Q: What is the target, and where does the binder sit on it?

A: It is dCTP deaminase from Bacillota, an enzyme of nucleotide metabolism, though this sequence may be just one domain. The binder, a 124-residue nanobody, sits at the end of a helix near the target's N-terminus and on the loop that follows. All structures and outcomes here are model predictions, and experiments might show something different.

Q: Here is the target: MLDKDAIKTEITRNSIYVDGGIDHIKDDYIEVTLGDTLKVYDAPYLSITNPTSTKEFKMDEDGFILKPNELYIGRTREYTKTYGFVPLLAESEELAAVGMEIHVTAGFGDNGFEGTWTLEIVCTNPTKVYPGMPIGRVYYYPLIGDADIEYRGKYFGQVEPTASRLSQEYEGQKVMVKKNVNK

And here is the starting nanobody: QVQLQESGGGLVQAGGSLRLSCATSTHLSGLNLVAWFRQAPGKEREFVAVLNVKVDLTSYANSVKNRFTISRDNAKNTVYLQMNSLKPEDTAVYYCAAALKVVNALRAGDYDNWGQGTQVTVSS

Co-folded model of the target and the binder:
């Protein structure tokens, strides 16, 4: 895991890039914040085999109260780019303490990841969130081996929240269908 | 396009010092990176040092860390490389490179603006 000084070195070298630069460096991670737009699925149930429609809305500066048992799809404000490292997105300690999760599975990004982070937000209690609030921490792990491996994931280069396209990625995507439910 | 002109190369004895200059045709604030690379005979161009103008920070190759210092003069649109405690293995042609966009500082192929180079020779 890179420490604070190593993250600063890699930001200086543009092998780690974050909108806002070094001001996002905290202890041994980069702080990321919640964007202003959320999506929810707009259907009585989700379909693995057919597209499920979404409803998008923009939060005002006073924020929005998340309902428990509902999946909200958001994104970070910060565009990040990483080359030669594996980024890990985790929720802030304060949010974890109130039972909020910002991803249903592990928050590992690929080497060469570029874009805003898609957030898969769930909470156990009604929880108020607002645009620009600290929402997560990105930790960086050195990749052992060939550093020229490029990012090839389905979310590469995204800047807006992305609803799941599970119905279009059947069979080969069962690992990604592992019940985007955290326990 | 940005034009770059290196100067300050020459012959120096081991343990000596030299300061290279890279004059740019544009204001430094318009750049993302200004870097120094070097190429010894029969070798590929290697990274030496970078100034990231956007975050106002510098980074160095391990082989030159604590011996070389990159600095700038915004009024002169010039970046400097102060080279101290020079060794014979520092003998190379030194190139200044610049990028306007966000590119990987260590990848010579990502820079599209280069100077002509200046020879540095360190005698034993």
């Amino acid at each position: 895991m890179l420490d604070k000084d190593a993250i600063k070195t890699e930001i200086t070298r543009n092998s780690i890039y974050v909108d806002g630069g070094i001001d996002h460096i905290k202890d041994d991670y980069i702080e990321v914040t919640l964007g202003d737009t959320l999506k929810v699925y707009d259907a009585p149930y989700l379909s693995i085999t057919n597209p499920t429609s979404t409803k998008e809305f923009k939060m005002d500066e006073d924020g929005f109260i998340l309902k428990p048992n509902e999946l909200y799809i958001g994104r970070t404000r910060e565009y990040t780019k990483t080359y030669g490292f594996v980024p890990l997105l985790a929720e802030s300690e304060e949010l974890a303490a109130v039972g909020m999760e910002i991803h249903v599975t592990a928050g590992f990004g690929d080497n060469g990841f570029e874009g805003t982070w898609t957030l898969e937000i769930v909470c156990t209690n009604p929880t108020k969130v607002y645009p620009g609030m600290p929402i997560g921490r990105v930790y960086y792990y050195p990749l052992i081996g060939d550093a020229d491996i490029e990012y090839r994931g389905k979310y590469f280069g995204q800047v807006e929240p992305t609803a799941s396209r599970l119905s279009q990625e059947y069979e080969g995507q069962k690992v990604m269908v592992k019940k985007n439910v955290n326990k | 396009q940005v034009q770059l002109q290196e100067s300050g190369g020459g012959l120096v004895q081991a343990g000596g010092s030299l300061r290279l200059s890279c004059a740019t045709s544009t204001h430094l604030s318009g750049l993302n990176l200004v870097a120094w690379f070097r190429q010894a005979p029969g070798k590929e161009r290697e990274f030496v040092a970078v100034l990231n103008v956007k975050v106002d920070l510098t980074s160095y190759a391990n082989s030159v860390k604590n011996r070389f210092t990159i600095s700038r003069d915004n009024a002169k649109n010039t970046v400097y490389l102060q080279m101290n405690s020079l060794k014979p293995e520092d003998t190379a042609v030194y190139y200044c490179a610049a990028a306007l966009k966000v590119v990987n500082a260590l990848r010579a192929g990502d820079y599209d603006n280069w100077g002509q180079g200046t020879q540095v020779t360190v005698s034993s």

How do they meet?

A: Numbering runs sequentially along each chain, with no antibody scheme. The nanobody gathers around target T12, R13 and N14. Binder N32 in CDR1 and N52 in CDR2 hydrogen-bond to N14, while S59 and the backbone of Y60 bond to R13. Binder L57 rests against target K8, T12 and I22, and CDR3 adds both backbone bonds and side-chain contact at R13 and N14.

Q: Each candidate is made from the best design so far and compared with it. Describe the predicted binding consequence of V50->Y or two.

A: Steep decline. Binder V50, in CDR2, only grazes target T12. With tyrosine there, no reliable binding pose emerges. The large ring may not fit so close to the target helix, and valine stays.

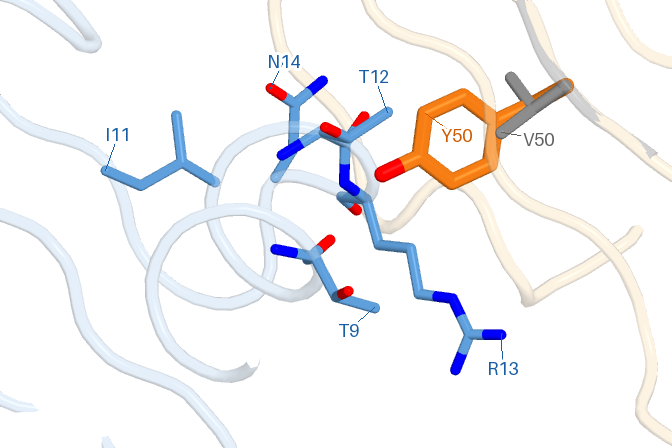
V50->Y overlaid on the earlier pose near target T12, R13 and N14, with the old side chain gray, the new one orange and target residues blue. In every panel, a dashed line is a polar contact in that particular model; the description keeps to bonds found in a majority of the models.

Q: Is L57->R harmful or helpful?

A: Very harmful, the predictions suggest. Binder L57, in CDR2, lies against target K8, T12 and I22, and the arginine candidate has no dependable pose. A positive charge probably suits this largely nonpolar patch poorly, especially beside a lysine.

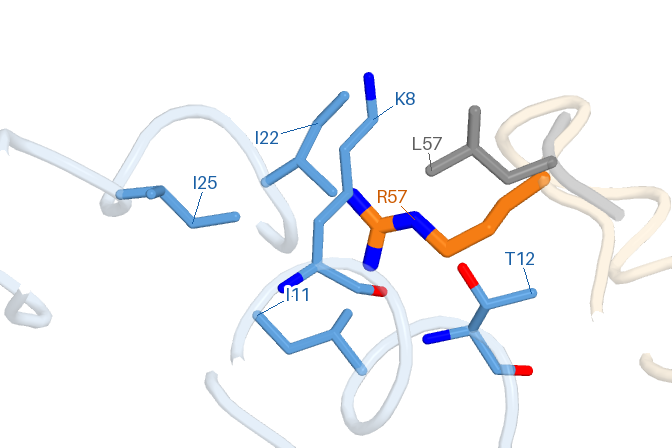
L57->R overlaid on the earlier pose near target K8, T12 and I22.

Q: What's the binding verdict on N32->Y?

A: Unfavorable: much weaker predicted binding. Binder N32 hydrogen-bonds from CDR1 to target N14, and with tyrosine the complex cannot be placed with confidence. Tyrosine can form hydrogen bonds too, but its hydroxyl lies much farther out and presumably cannot stand in for the short amide.

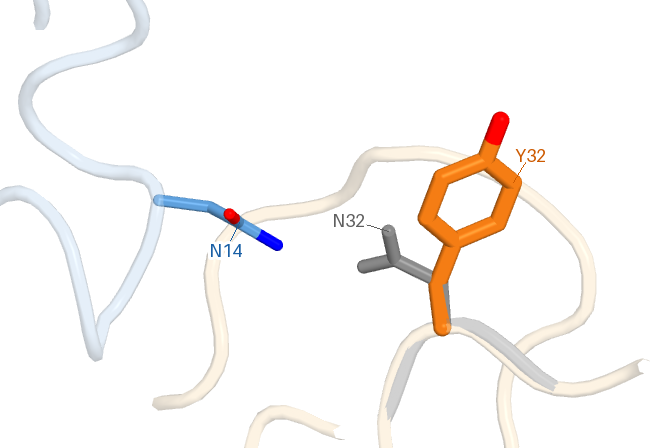
N32->Y overlaid on the earlier pose beside target N14.

Q: How would you sum up the predicted effect of N32->F?

A: Decline. The pose moves, and phenylalanine only brushes target N14 where asparagine makes a hydrogen bond. The ring has no polar group to offer, which likely explains the loss. The setback is milder than with tyrosine, for reasons the contacts leave unclear.

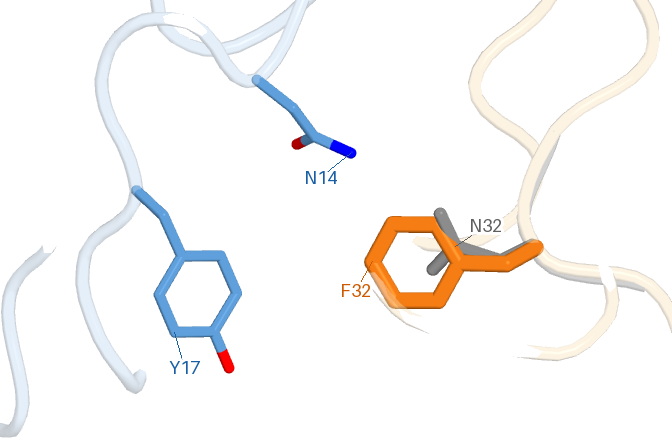
N32->F near target N14 and Y17, with the old binder overlaid on the new pose.

Q: Does L57->V hurt or help?

A: It hurts badly, by prediction. Valine keeps this CDR2 position nonpolar, yet leucine's contact with target K8, T12 and I22 gives way to an uncertain pose. Taken with the arginine result, this suggests that the patch needs both a hydrophobic side chain and leucine's reach.

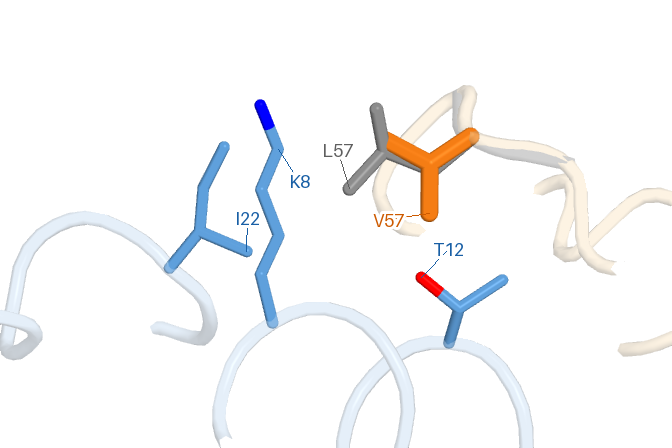
L57->V overlaid on the earlier pose near target K8, T12 and I22.

Q: What's the verdict on A105->L?

A: Unfavorable, with a large drop in computed binding. Binder A105, in CDR3, nestles against target R13, and their backbones share a hydrogen bond. Leucine yields no trustworthy pose. Backbones must come close to bond, so there is probably little room for a bigger side chain.

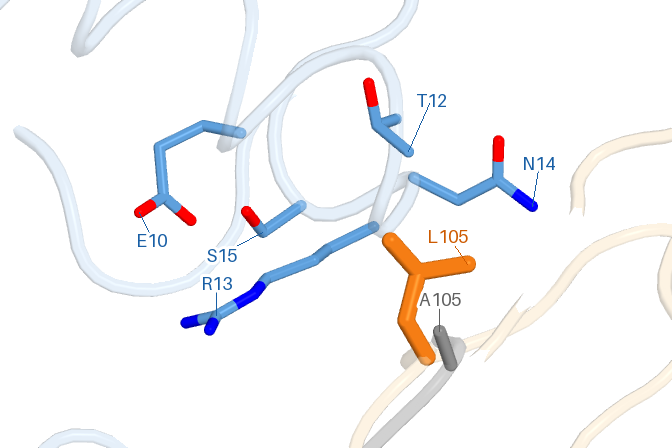
A105->L overlaid on the earlier pose near target R13, N14 and S15.

Q: In a word or two, what does N32->G do to predicted binding?

A: Sharp decline. Glycine removes the CDR1 side chain that bonds to target N14, and no convincing pose remains. Since both larger and smaller replacements lose ground, bulk alone is an unlikely explanation. The position seems to need the amide's hydrogen bond.

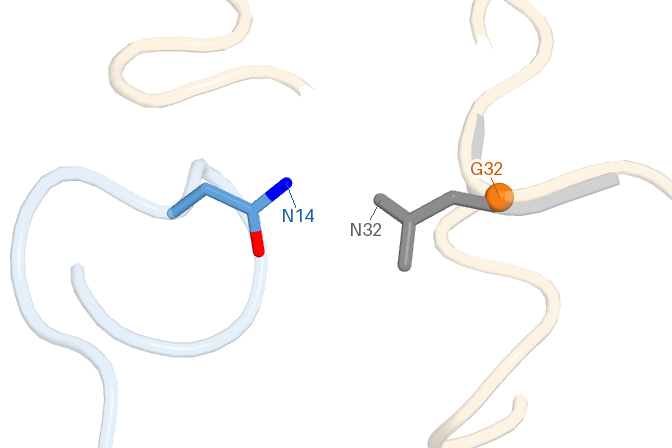
N32->G overlaid on the earlier pose beside target N14.

Q: Is N52->Q harmful or helpful?

A: Strongly harmful, going by the predictions. Binder N52, in CDR2, sits against target T12 and hydrogen-bonds to both its backbone and N14. Glutamine has the same amide one carbon farther out, yet leaves the pose unresolved. These bonds probably depend on exact length as well as chemistry.

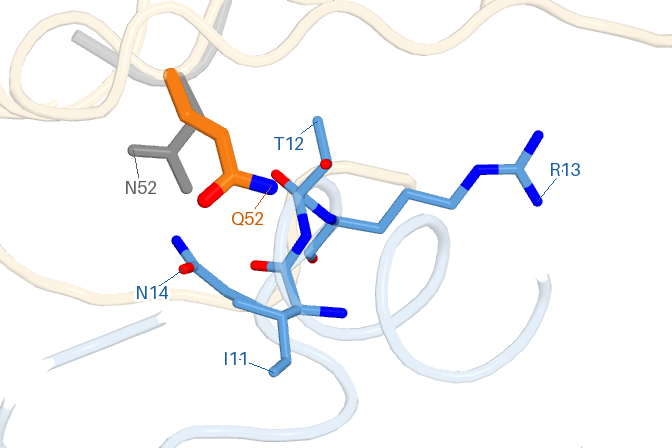
N52->Q overlaid on the earlier pose near target I11, T12 and N14.

Q: What's the binding verdict on N104->G?

A: Unfavorable: binding is expected to be far weaker. Binder N104, in CDR3, makes only glancing contact with target R13, N14 and S15, but the glycine candidate finds no settled pose. Such light contacts hardly explain that. Glycine may loosen the loop between V103 and A105, whose backbones both bond to the target.

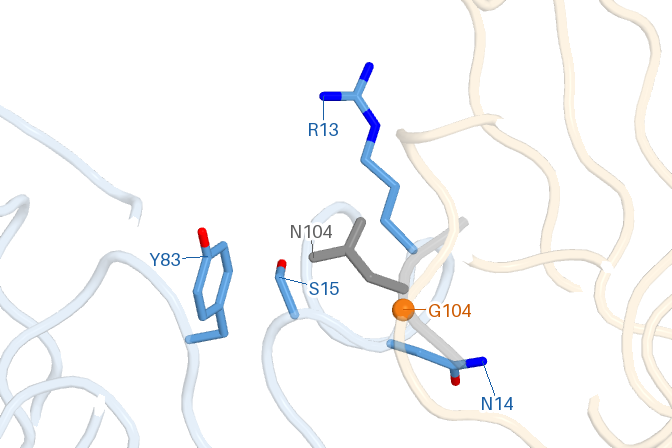
N104->G overlaid on the earlier pose near target R13, N14 and S15.

Q: Describe the predicted consequence of V55->T in brief.

A: Steep decline. Binder V55, in CDR2, just skims target I11, G21 and I22, and threonine gives no reliable pose. The two side chains are nearly the same shape, so a hydroxyl may be unwelcome beside the isoleucines, though the faint contacts don't account for so large an effect.

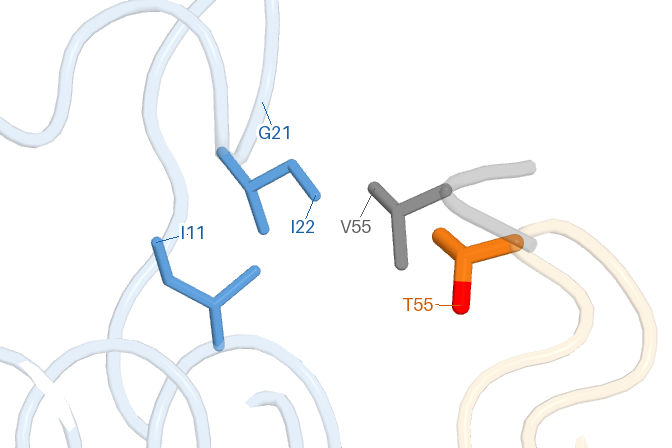
V55->T near target I11, G21 and I22.

Q: Is A105->R a help or a harm?

A: A large predicted harm. Alanine's snug fit and backbone bond with target R13 give way to a complex with no well-defined pose. Like charges may repel here, but uncharged leucine also does badly, so crowding is the simpler inference. The starting nanobody remains the best design so far.

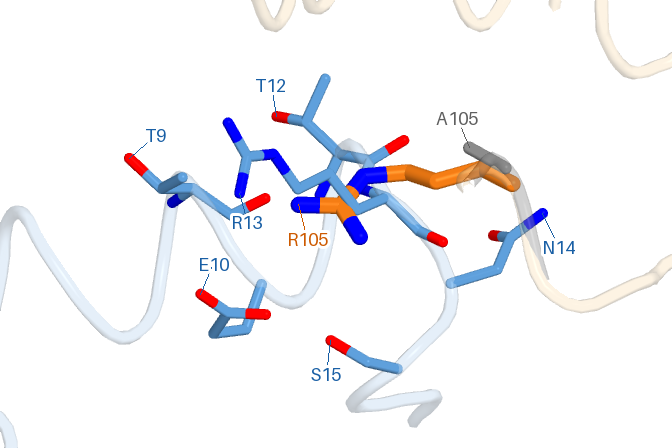
A105->R overlaid on the earlier pose near target E10, R13 and N14.

Q: What's the verdict on N104->L?

A: Favorable: stronger predicted binding. Where asparagine only brushes target R13, N14 and S15, leucine settles against S15, Y83 and F156. A hydrophobic side chain suits those aromatic rings and, unlike glycine, probably buries useful surface without loosening CDR3. This candidate becomes the best design so far, and L104 carries forward.

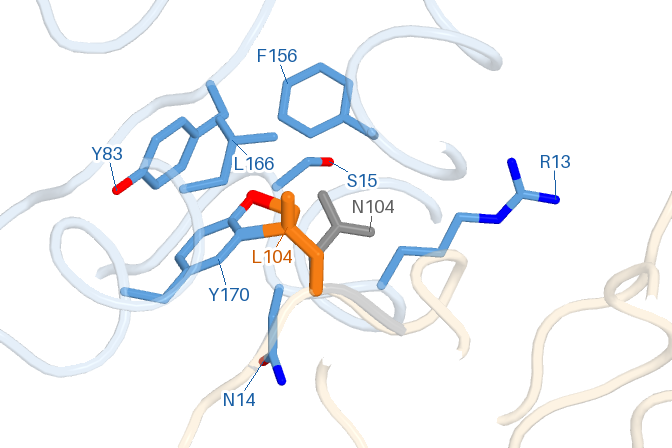
N104->L near target S15, Y83 and F156, with the old binder overlaid on the new pose.

Q: What is the predicted change in binding with D110->F?

A: Negligible. Binder D110, farther along CDR3, has no lasting contact with the target. Phenylalanine reaches target Y151 as the pose shifts, but the design fares about the same. An added contact evidently need not bring a net gain, and the swap is not kept.

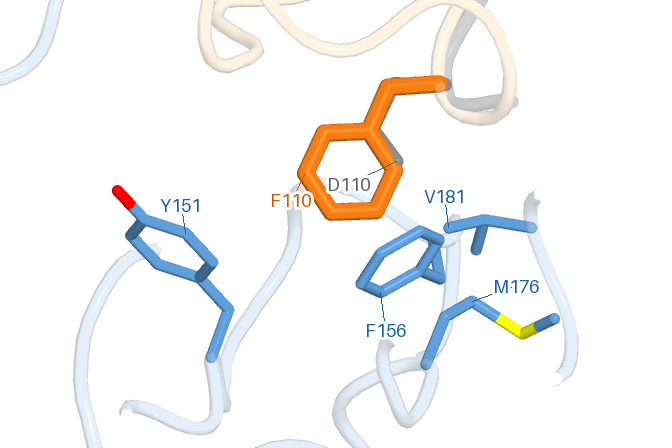
D110->F near target Y151 and F156, with the old binder overlaid on the new pose.

Q: Is D110->G harmful or helpful?

A: Neither, as far as the predictions show. Like aspartate, glycine makes no consistent contact with the target. The pose shifts and binder L104 loses touch with target F156, at no clear cost. Position 110 appears to tolerate very different side chains, and aspartate stays.

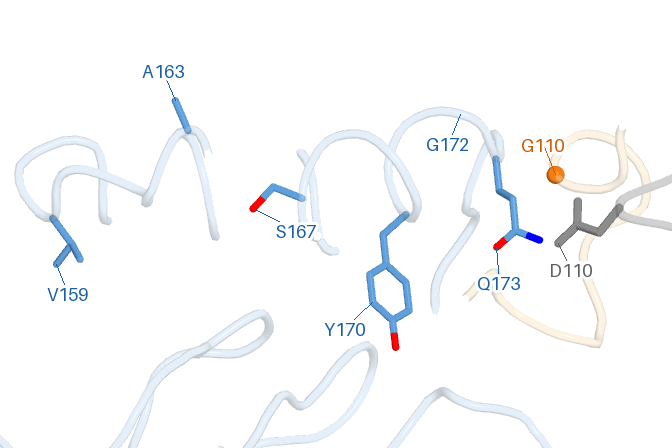
D110->G with target residues including S167, Y170 and Q173.

Q: What's the binding verdict on V102->F?

A: Favorable: binding is computed to strengthen. Binder V102, in CDR3, rests on target N14. Phenylalanine keeps that contact and extends to Y17 and K81 on the strands, where a tyrosine ring and the carbon chain of a lysine plausibly make good partners for it. The pose adjusts and binder L104 gives up target S15 and F156, but the trade comes out ahead. The best design so far now carries both F102 and L104.

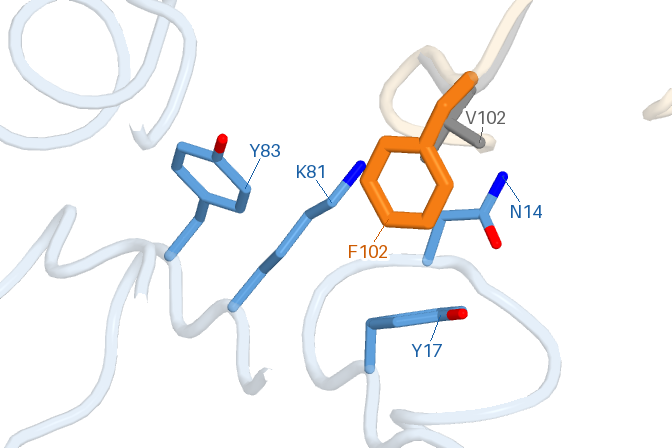
V102->F near target N14, Y17 and K81, with the old binder overlaid on the new pose.

Q: Briefly, what is the predicted consequence of F102->S?

A: Sharp decline. Serine takes away the ring that spans target N14, Y17 and K81, and the pose becomes uncertain. Valine supports a pose and phenylalanine improves on it, so this position seems to reward nonpolar bulk. Phenylalanine stays.

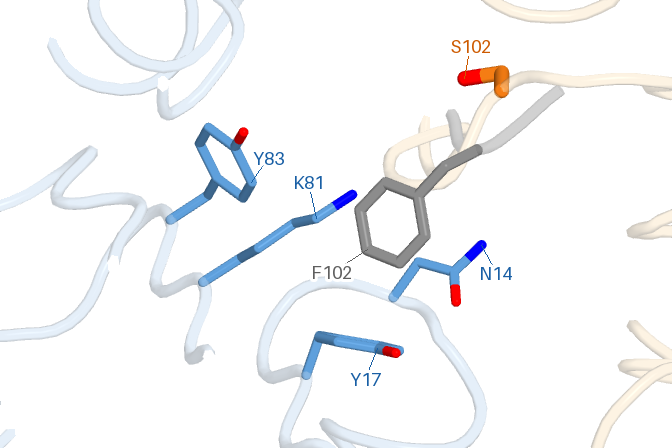
F102->S overlaid on the earlier pose near target N14, Y17 and K81.

Q: Which design is best overall?

A: The one with N104->L and V102->F. It has a confidently modelled interface and is predicted to bind far better than the starting nanobody. Its sequence is: QVQLQESGGGLVQAGGSLRLSCATSTHLSGLNLVAWFRQAPGKEREFVAVLNVKVDLTSYANSVKNRFTISRDNAKNTVYLQMNSLKPEDTAVYYCAAALKFVLALRAGDYDNWGQGTQVTVSS

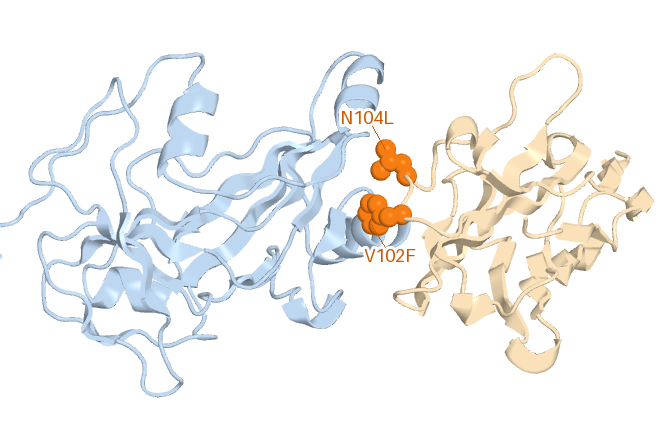
The whole final complex, with the target pale blue, the binder pale orange and the swapped side chains F102 and L104 as orange spheres.

Q: What does this target want from a binder?

A: The predictions favor a closely fitted, largely polar core around target T12, R13 and N14, with hydrophobic contact on either side. In the core they favor asparagine at binder 32 and 52, both bonding to target N14, with N52 also bonding to the backbone of I11 and T12. Small residues, valine at binder 50 and alanine at 105, appear to let the chains come close. Binder S59, Y60 and L106 engage target R13, and the backbone of V103 bonds to N14, though no swap tests those positions.

On one flank, the predictions favor leucine at binder 57 against target K8, T12 and I22, with valine kept at 55. On the other, they favor large nonpolar side chains in CDR3: phenylalanine at 102 over target N14, Y17 and K81, and leucine at 104 against Y83. Binder position 110 seems to matter little.

They argue against replacing or lengthening the core asparagines, adding bulk at 50 or 105, shortening or charging 57, and putting glycine at 104 or a small polar residue at 55 or 102. The predicted gains come from enlarging the nonpolar contact beside the core while leaving its hydrogen bonds in place.